The surface covered by this nanobody spanned a helix, nearby strands and flanking loops of TssJ, a type VI secretion system lipoprotein from the Bacteroidota/Chlorobiota group. All structures and outcomes here were predicted by computation, and none was checked by experiment.

Target sequence: MKKNIHYILIFSFLIFFIEGCDEGISPEEEPLVAEAHGIEGTLYFTNWPPADSVIDLRLVAFLNYPPVDIISEVLQGRAKYTDKLPYGVDSINFTLILNPLPADTIRCIAVGQQFGNNIQEDWRLVGVYYTPGDSSFPGRVFIPPDSIVGGINIKVDYKKLPPQP

Starting nanobody: QVQLVESGGGLVQAGGSLRLSCAASGSISSDYFMGWYRQAPGKQRELVAAISDNGNTYYADSVKGRFTISRDNAKNTVYLQMNSLKPGDTAVYYCNLKYLPSSDGPQYWGQGTQVTVSS

Computed backbone of the complex, before any changes:
């Protein structure tokens, strides 16, 4: 079939034997999950404020706690966040990929809302992840290498906002 | 893709001033910060100042009151006016542009410009 494959195999010959075909390609479909590093879970929303006060809404993972502020942590590479979350839903599943990190610990996971037009000052936390059974401090999450940690569920009740850091 | 070109660095005596410029070219969309980071030898890179495409500004505490960031929207250029310079401001200053809509969205860096403040 491929004569150039034979001679290529010969000069690194054992390794090359056309293993570069689909056999060499077959792992490509799986490794993305094995190379993924992050968190996933479900956000639950109640008591939405008016839509025009929810200018932006994100799930944010802070690598530093307490954060200086959301934008500062983002600009300094100490916060990661999802794309914009939808307004008015009862719940949404999320996945936040944190590649390319080795093992790391997220120190606070929160839902942040931009409520006014000043992108630096008009953000607030509207929900915080707590380890089940302990709401005295934001839940820290260790993420092993090549792993997505599930069960990161946050209840956002706009009538009961969390303490702001 | 975006390219960033810094200029305006140099040697200046303590108490002096410099003005850095960063021209952005390429396909530039909305919802971003442009700004300046600096890295002194043996230290980690740190944010100095940033300005959003809407004009909102951020300053590190160490430069508040001495540095001013501004932008010329028509030229996609940001400026950092650095007054009352101290030897501790000596570093390579890097221009940066970061898109905000996605955490994994594109981020671009300039090549850096040296600022040296002599005592």
């Amino acid at each position: 079939m491929k004569k150039n494959i034979h001679y290529i195999l010969i000069f690194s010959f054992l390794i090359f034997f056309i293993e570069g075909c689909d056999e060499g390609i077959s792992p490509e479909e799986e490794p993305l999950v094995a190379e993924a590093h992050g968190i996933e879970g479900t956000l639950y929303f109640t008591n939405w404020p008016p839509a025009d006060s929810v200018i932006d809404l994100r799930l944010v993972a802070f690598l530093n706690y307490p954060p200086v502020d959301i934008i500062s942590e983002v600009l300094q590479g100490r916060a990661k966040y999802t794309d914009k979350l939808p307004y008015g839903v009862d719940s949404i599943n999320f996945t936040l990929i944190l590649n390319p990190l080795p093992a790391d610990t997220i120190r606070c996971i929160a839902v942040g809302q931009q409520f006014g037009n000043n992108i630096q000052e008009d953000w607030r936390l509207v929900g915080v992840y707590y380890t089940p059974g302990d709401s005295s401090f934001p839940g820290r999450v260790f993420i092993p290498p090549d792993s997505i940690v599930g069960g990161i569920n946050i209840k956002v009740d706009y009538k009961k906002l969390p303490p702001q850091p | 893709q975006v390219q960033l070109v810094e200029s305006g660095g140099g040697l200046v005596q303590a108490g002096g001033s410099l003005r850095l410029s960063c021209a952005a070219s390429g396909s530039i969309s909305s919802d971003y910060f442009m700004g300046w980071y600096r890295q002194a030898p043996g230290k980690q890179r740190e944010l100095v100042a940033a300005i959003s495409d809407n004009g909102n500004t951020y300053y590190a505490d160490s430069v508040k009151g001495r540095f001013t960031i501004s932008r010329d929207n028509a030229k996609n250029t940001v400026y950092l006016q650095m007054n009352s310079l101290k030897p501790g401001d000596t570093a390579v200053y890097y221009c940066n542009l970061k898109y905000l809509p996605s955490s994994d969205g594109p981020q671009y860096w300039g090549q850096g410009t040296q600022v040296t403040v002599s005592s």

Numbering is sequential along each chain rather than following an antibody scheme. At the start, binder F33, Y37 and L47 gathered around L75 on the target helix, CDR2 reached target S72, I119 and Q120, and CDR3 lay against target R58, K80 and Y81. Each variant was compared with the parent sequence, the best design up to that point.

## Variant 1: position 99

The edit was Y to D at position 99, a CDR3 residue that only grazed target Y81. It was predicted to destabilize the complex severely. No reliable pose emerged, and so light a contact cannot explain that; the ring may have supported the loop itself.

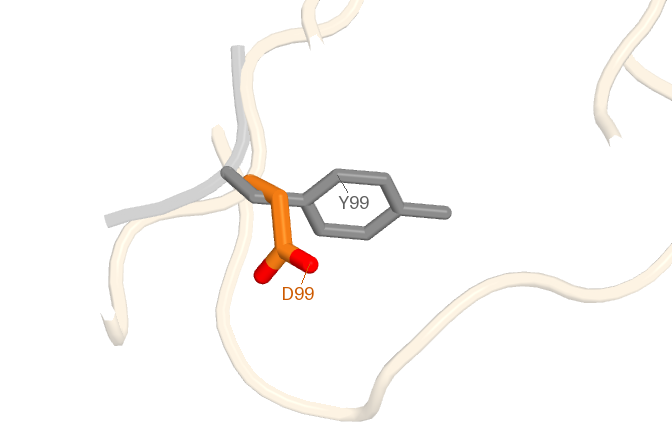
Y to D at position 99, with no target residue close enough to draw; close-ups show old side chains in gray, new ones in orange and target residues in blue. Each close-up shows one of several predicted models, with close polar atoms joined by dashes; the text counts only contacts that most of the models share.

## Variant 2: position 103

S to N at position 103 replaced a CDR3 serine that rested against target K80 and Y81 and hydrogen-bonded to the Y81 backbone. The variant underperformed in silico. N103 merely brushed target R58, and the pose shifted: the binder gained hydrogen bonds to target Q120 and E121 but lost one to S72, along with packing on I119. Asparagine probably fitted less well against the strand.

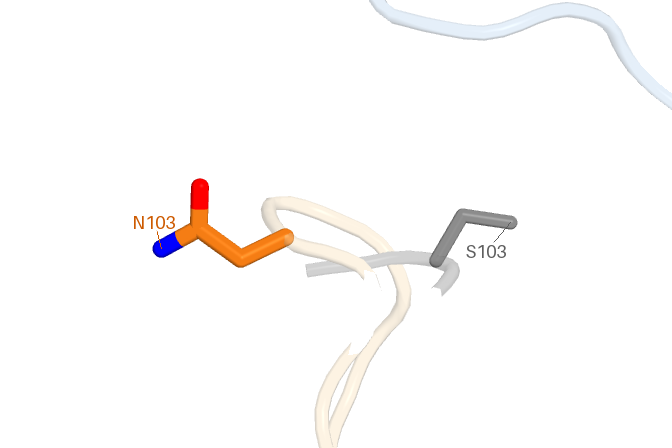
S to N at position 103, with the old binder laid onto the new pose and no target residue near enough to draw.

## Variant 3: positions 102 and 103

S to G at position 102 was paired with S to G at position 103. S102 had lightly touched target R58, Y81 and D83, while S103 held K80 and Y81. The pair was computed to be highly unfavorable and gave no dependable pose. Adjacent glycines may have loosened the loop while removing the hydroxyl at 103.

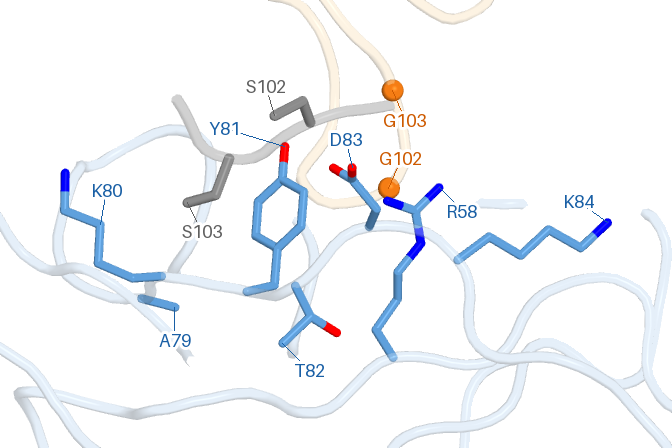
S to G at positions 102 and 103, laid onto the parent's pose near target R58, K80, Y81 and D83.

## Variant 4: positions 56 and 58

CDR2 received N to S at position 56 and Y to W at position 58. N56 had leaned on target I119, and Y58 had contacted S72 and Q120, hydrogen-bonding to S72. The combination was predicted to stabilize the complex and became the parent sequence. S56 still met I119, while W58 hydrogen-bonded to target D69 and covered I71, S72 and Q120. The indole's broad face and NH donor plausibly suited this partly polar patch, though the comparison could not divide the credit.

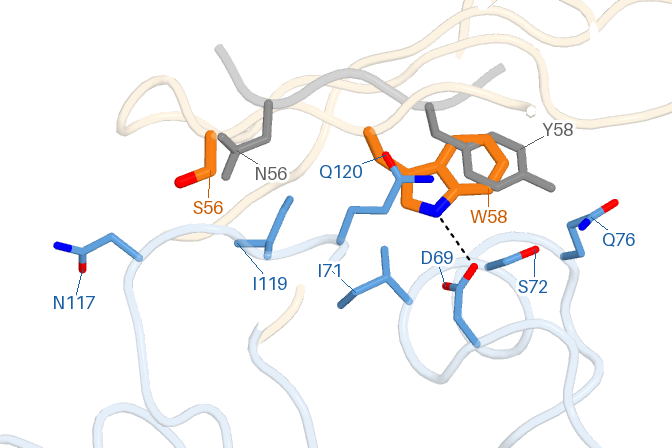
N to S at position 56 and Y to W at position 58, with target D69, I71, S72, I119 and Q120.

## Variant 5: positions 56 and 103

S to N at position 56, beside target I119, came with S to G at position 103, beside target K80 and Y81. This variant underperformed badly in silico, and the model could not place it reliably. Either lost serine could have been responsible.

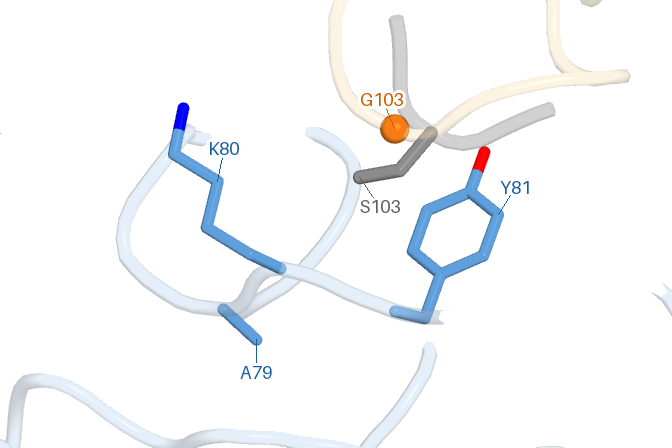
S to G at position 103, with target A79, K80 and Y81.

## Variant 6: position 98

K to L at position 98 altered a CDR3 lysine that skimmed target V74, L75 and Y81. Strong destabilization of the complex was predicted, with no trustworthy pose. Those nonpolar neighbors might seem to suit leucine, and the contacts left the result unexplained.

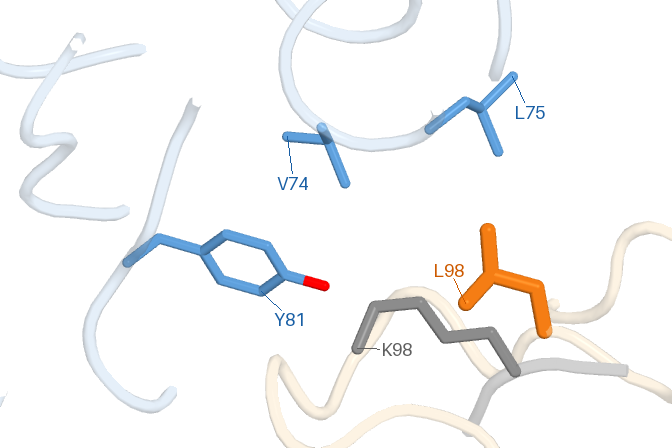
K to L at position 98, with target V74, L75 and Y81.

## Variant 7: positions 58 and 103

The edits were W to Y at position 58, which had contacted target D69, I71, S72 and Q120, and S to G at position 103, which had held target K80 and Y81. Together they were computed to be very unfavorable, and the pose became uncertain. Tyrosine had been tolerated in the starting design, so suspicion fell on the glycine, although it was never tested alone.

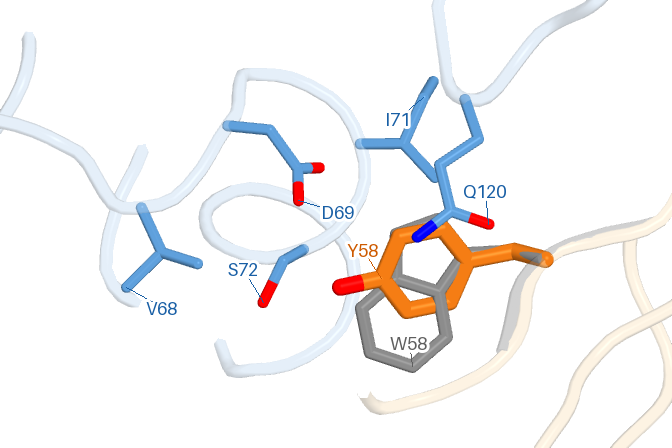
W to Y at position 58, laid onto the parent's pose near target D69, I71, S72 and Q120.

## Variant 8: position 58

W to G at position 58 removed the ring that lay over target I71, S72 and Q120 and bonded to D69. The variant underperformed by a wide margin in silico. G58 kept only a faint contact with Q120, suggesting that this patch needed a large side chain to cover it.

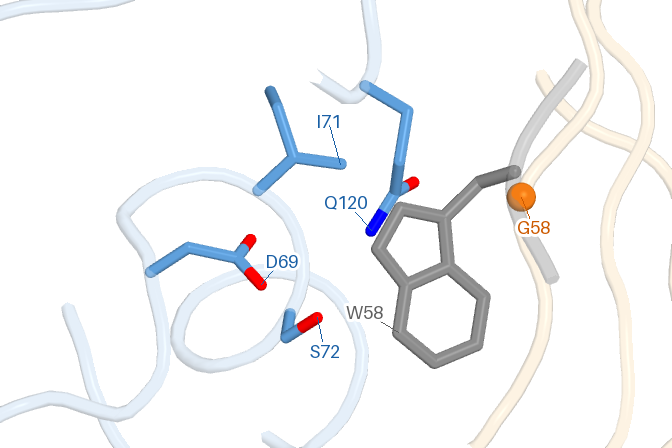
W to G at position 58, with target D69, I71, S72 and Q120.

## Variant 9: positions 56 and 103

S to N at position 56, next to target I119, was combined with S to F at position 103, next to target K80 and Y81. The edits were predicted to destabilize the complex greatly, leaving no credible pose. Phenylalanine cannot reproduce a serine's side-chain hydrogen bond and may have crowded the strand, but its effect was not separated from the asparagine's.

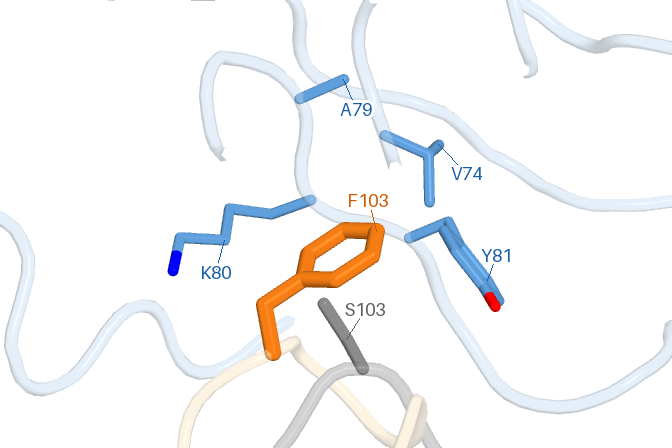
S to F at position 103, with target V74, A79, K80 and Y81.

## Variant 10: position 101

P to G at position 101 changed a CDR3 residue whose backbone hydrogen-bonded to target R58. The edit was computed to be favorable and was carried forward. G101 kept that bond, and binder S56 gained one to the backbone of target I119. Removing proline's constraint may have let the binder settle more closely.

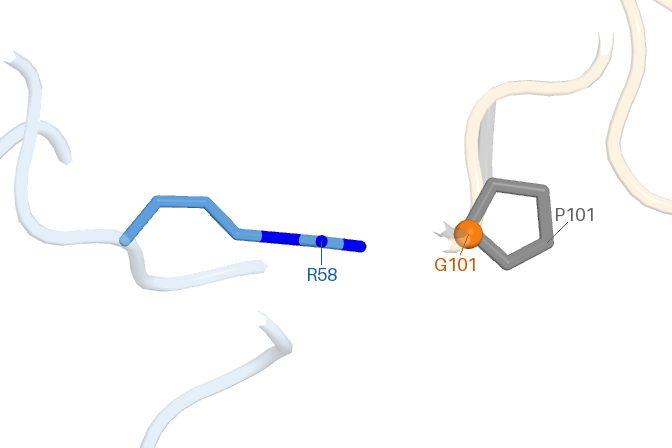
P to G at position 101, with target R58.

## Variant 11: positions 102 and 104

S to T at position 102 accompanied D to S at position 104. The S102 backbone had bonded to target Y81, and D104 had just reached target N99. In silico, the pair underperformed the parent sequence. T102 kept its bond, S104 made no lasting contact, and binder S56 lost its bond to target I119. Either added branching or lost charge could have altered how the loop sat.

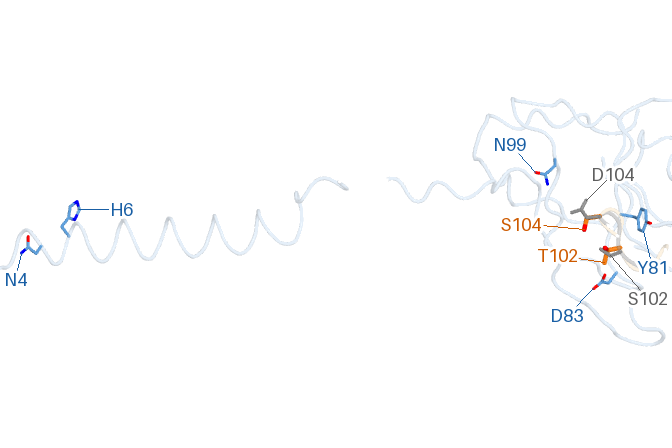
S to T at position 102 and D to S at position 104, with target Y81, D83 and N99.

## Variant 12: position 57

T to F at position 57 enlarged a CDR2 residue in light contact with target N118, I119 and Q120. It was computed to be strongly unfavorable. F57 only brushed Q120, and the backbone of binder L47 lost a hydrogen bond to target Q76. The ring found no new packing and may have nudged the binder out of place.

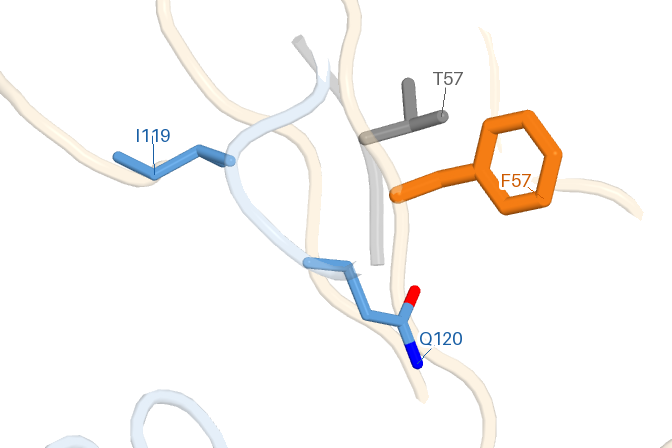
T to F at position 57, with target I119 and Q120.

## Variant 13: position 56

S to D at position 56 replaced a serine that touched target I119 and hydrogen-bonded to the backbone of N117 and I119. The edit was predicted to destabilize the complex. D56 retained the packing but neither bond, probably because a carboxylate cannot donate a hydrogen bond as a hydroxyl can.

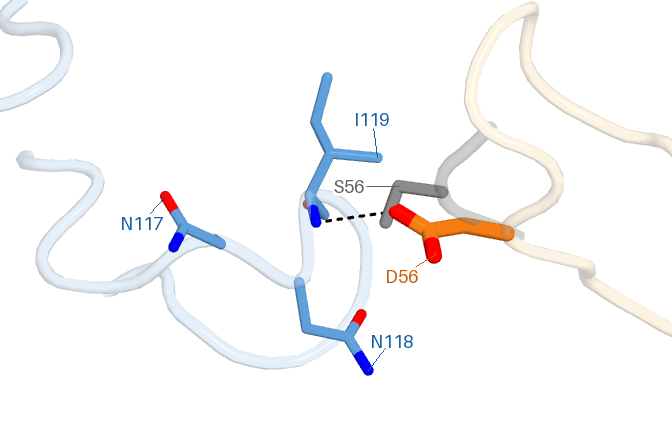
S to D at position 56, with target N117, N118 and I119.

## Variant 14: positions 57 and 59

T to Q at position 57 was joined by Y to Q at position 59. T57 had skirted target N118 through Q120, and the Y59 backbone had bonded to target Q120. The outcome was computed to be unfavorable. Q59 preserved that bond and Q57 remained peripheral, but binder S56 lost its bond to target I119, hinting that one or both edits disturbed CDR2.

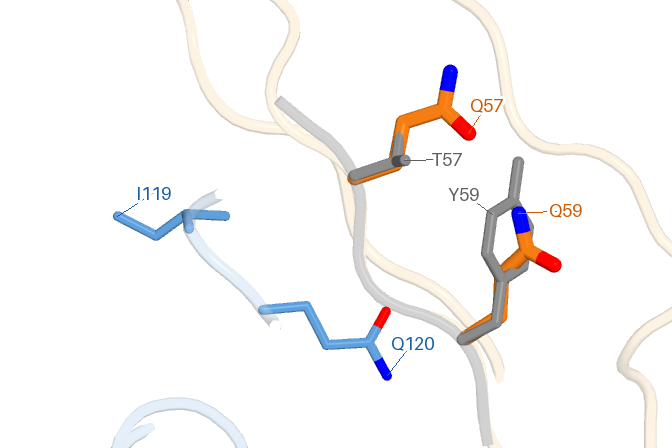
T to Q at position 57 and Y to Q at position 59, with target I119 and Q120.

## Variant 15: position 100

L to M at position 100 changed a CDR3 residue that engaged target Y81 through its backbone. The variant outperformed the parent sequence in silico and replaced it. M100 kept the backbone bond and added packing against target V74 and L75, while binder S52 and W58 closed onto target I119. The longer, unbranched side chain likely reached a hydrophobic part of the helix that leucine had missed.

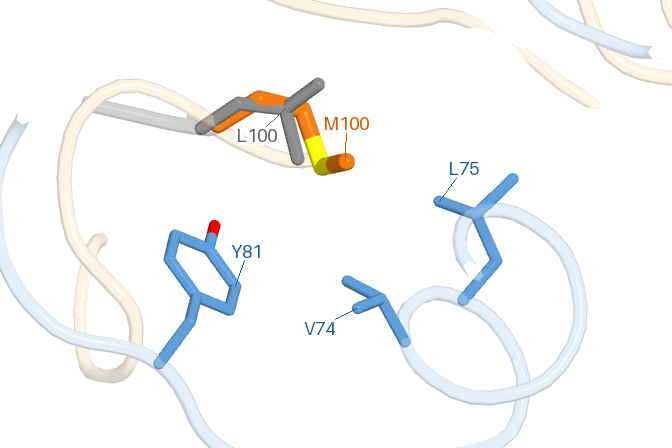
L to M at position 100, with target V74, L75 and Y81.

## Variant 16: positions 99 and 103

Y to A at position 99, which had grazed target Y81, came with S to N at position 103, which had held target K80 and Y81. The pair was predicted to destabilize the complex heavily. N103 kept the K80 contact and the bond to Y81 but ceded packing on Y81, which binder M100 picked up; binder S52 left target I119. Asparagine alone had been unfavorable earlier, and losing the ring may have compounded that.

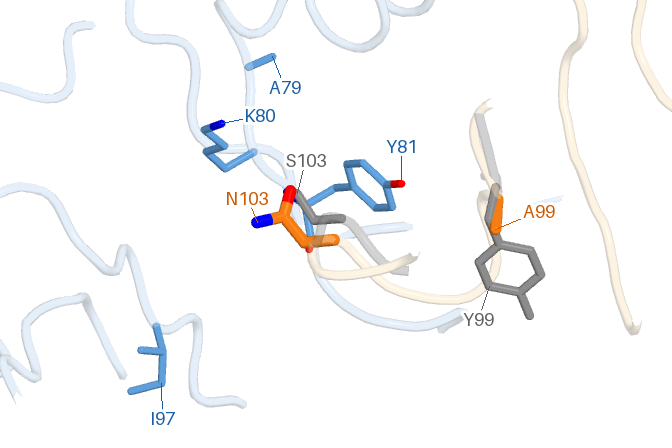
Y to A at position 99 and S to N at position 103, with target A79, K80, Y81 and I97.

## Variant 17: position 56

S to N at position 56 was the sole edit, at the serine bonded to the backbone of target N117 and I119. The variant underperformed sharply in silico. N56 still touched I119 but bonded only to N117; binder S52 and W58 lost I119, and F33 lost target I71. The larger amide probably held CDR2 away from the target loop.

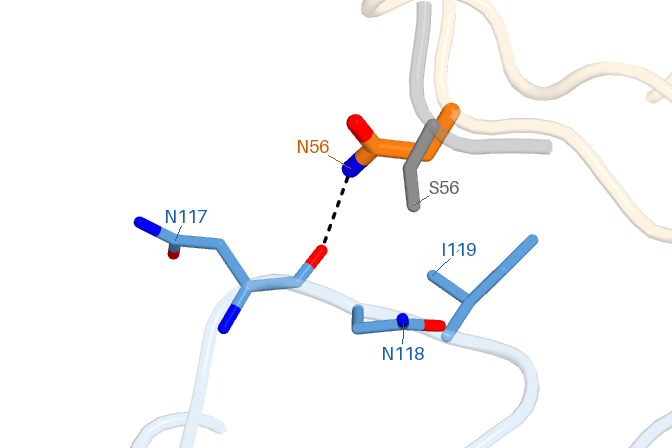
S to N at position 56, with target N117, N118 and I119.

## Variant 18: position 99

Y to H at position 99 swapped the ring that grazed target Y81 for a smaller one. The edit was computed to be unfavorable. H99 touched Y81 just as lightly, but binder M100 traded target V74 for Y81, and binder S52 and W58 lost target I119. Tyrosine may therefore have acted indirectly, by positioning CDR3.

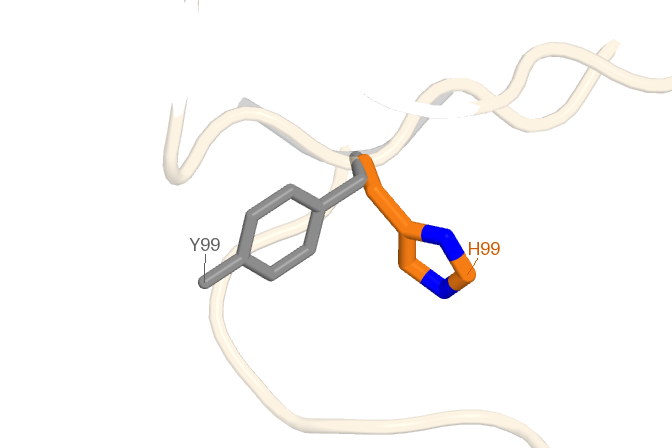
Y to H at position 99, with no target residue close enough to draw.

## The final design and its interface

The best design was variant 15, carrying S56, W58, M100 and G101. It far outperformed the starting nanobody in silico, and its interface was predicted with confidence.

Final nanobody: QVQLVESGGGLVQAGGSLRLSCAASGSISSDYFMGWYRQAPGKQRELVAAISDNGSTWYADSVKGRFTISRDNAKNTVYLQMNSLKPGDTAVYYCNLKYMGSSDGPQYWGQGTQVTVSS

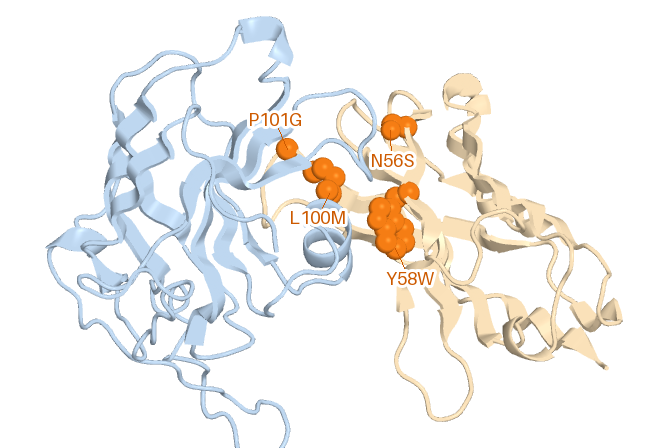
The final complex, with the target in pale blue, the binder in pale orange and side chains that differ from the start as orange spheres.

On the target helix, the predictions favored a flexible hydrophobic methionine at binder position 100 against V74 and L75. Binder F33, Y37 and L47 also surrounded L75, though they were never varied. At the target loop from N117 to Q120, they favored a small hydroxyl at binder position 56 to bond with the backbone, and a large aromatic at 58 to cover S72, I119 and Q120, with tryptophan also reaching D69. Along target R58, K80 and Y81, they favored backbone hydrogen bonds from binder positions 100 to 102, with glycine at 101 and serine at 103.

The predictions argued against asparagine or aspartate at binder position 56, glycine at 58, longer side chains at 57 and replacement of S103. They also favored keeping binder K98 and Y99, which hardly touched the target yet fared poorly in every variant that replaced them.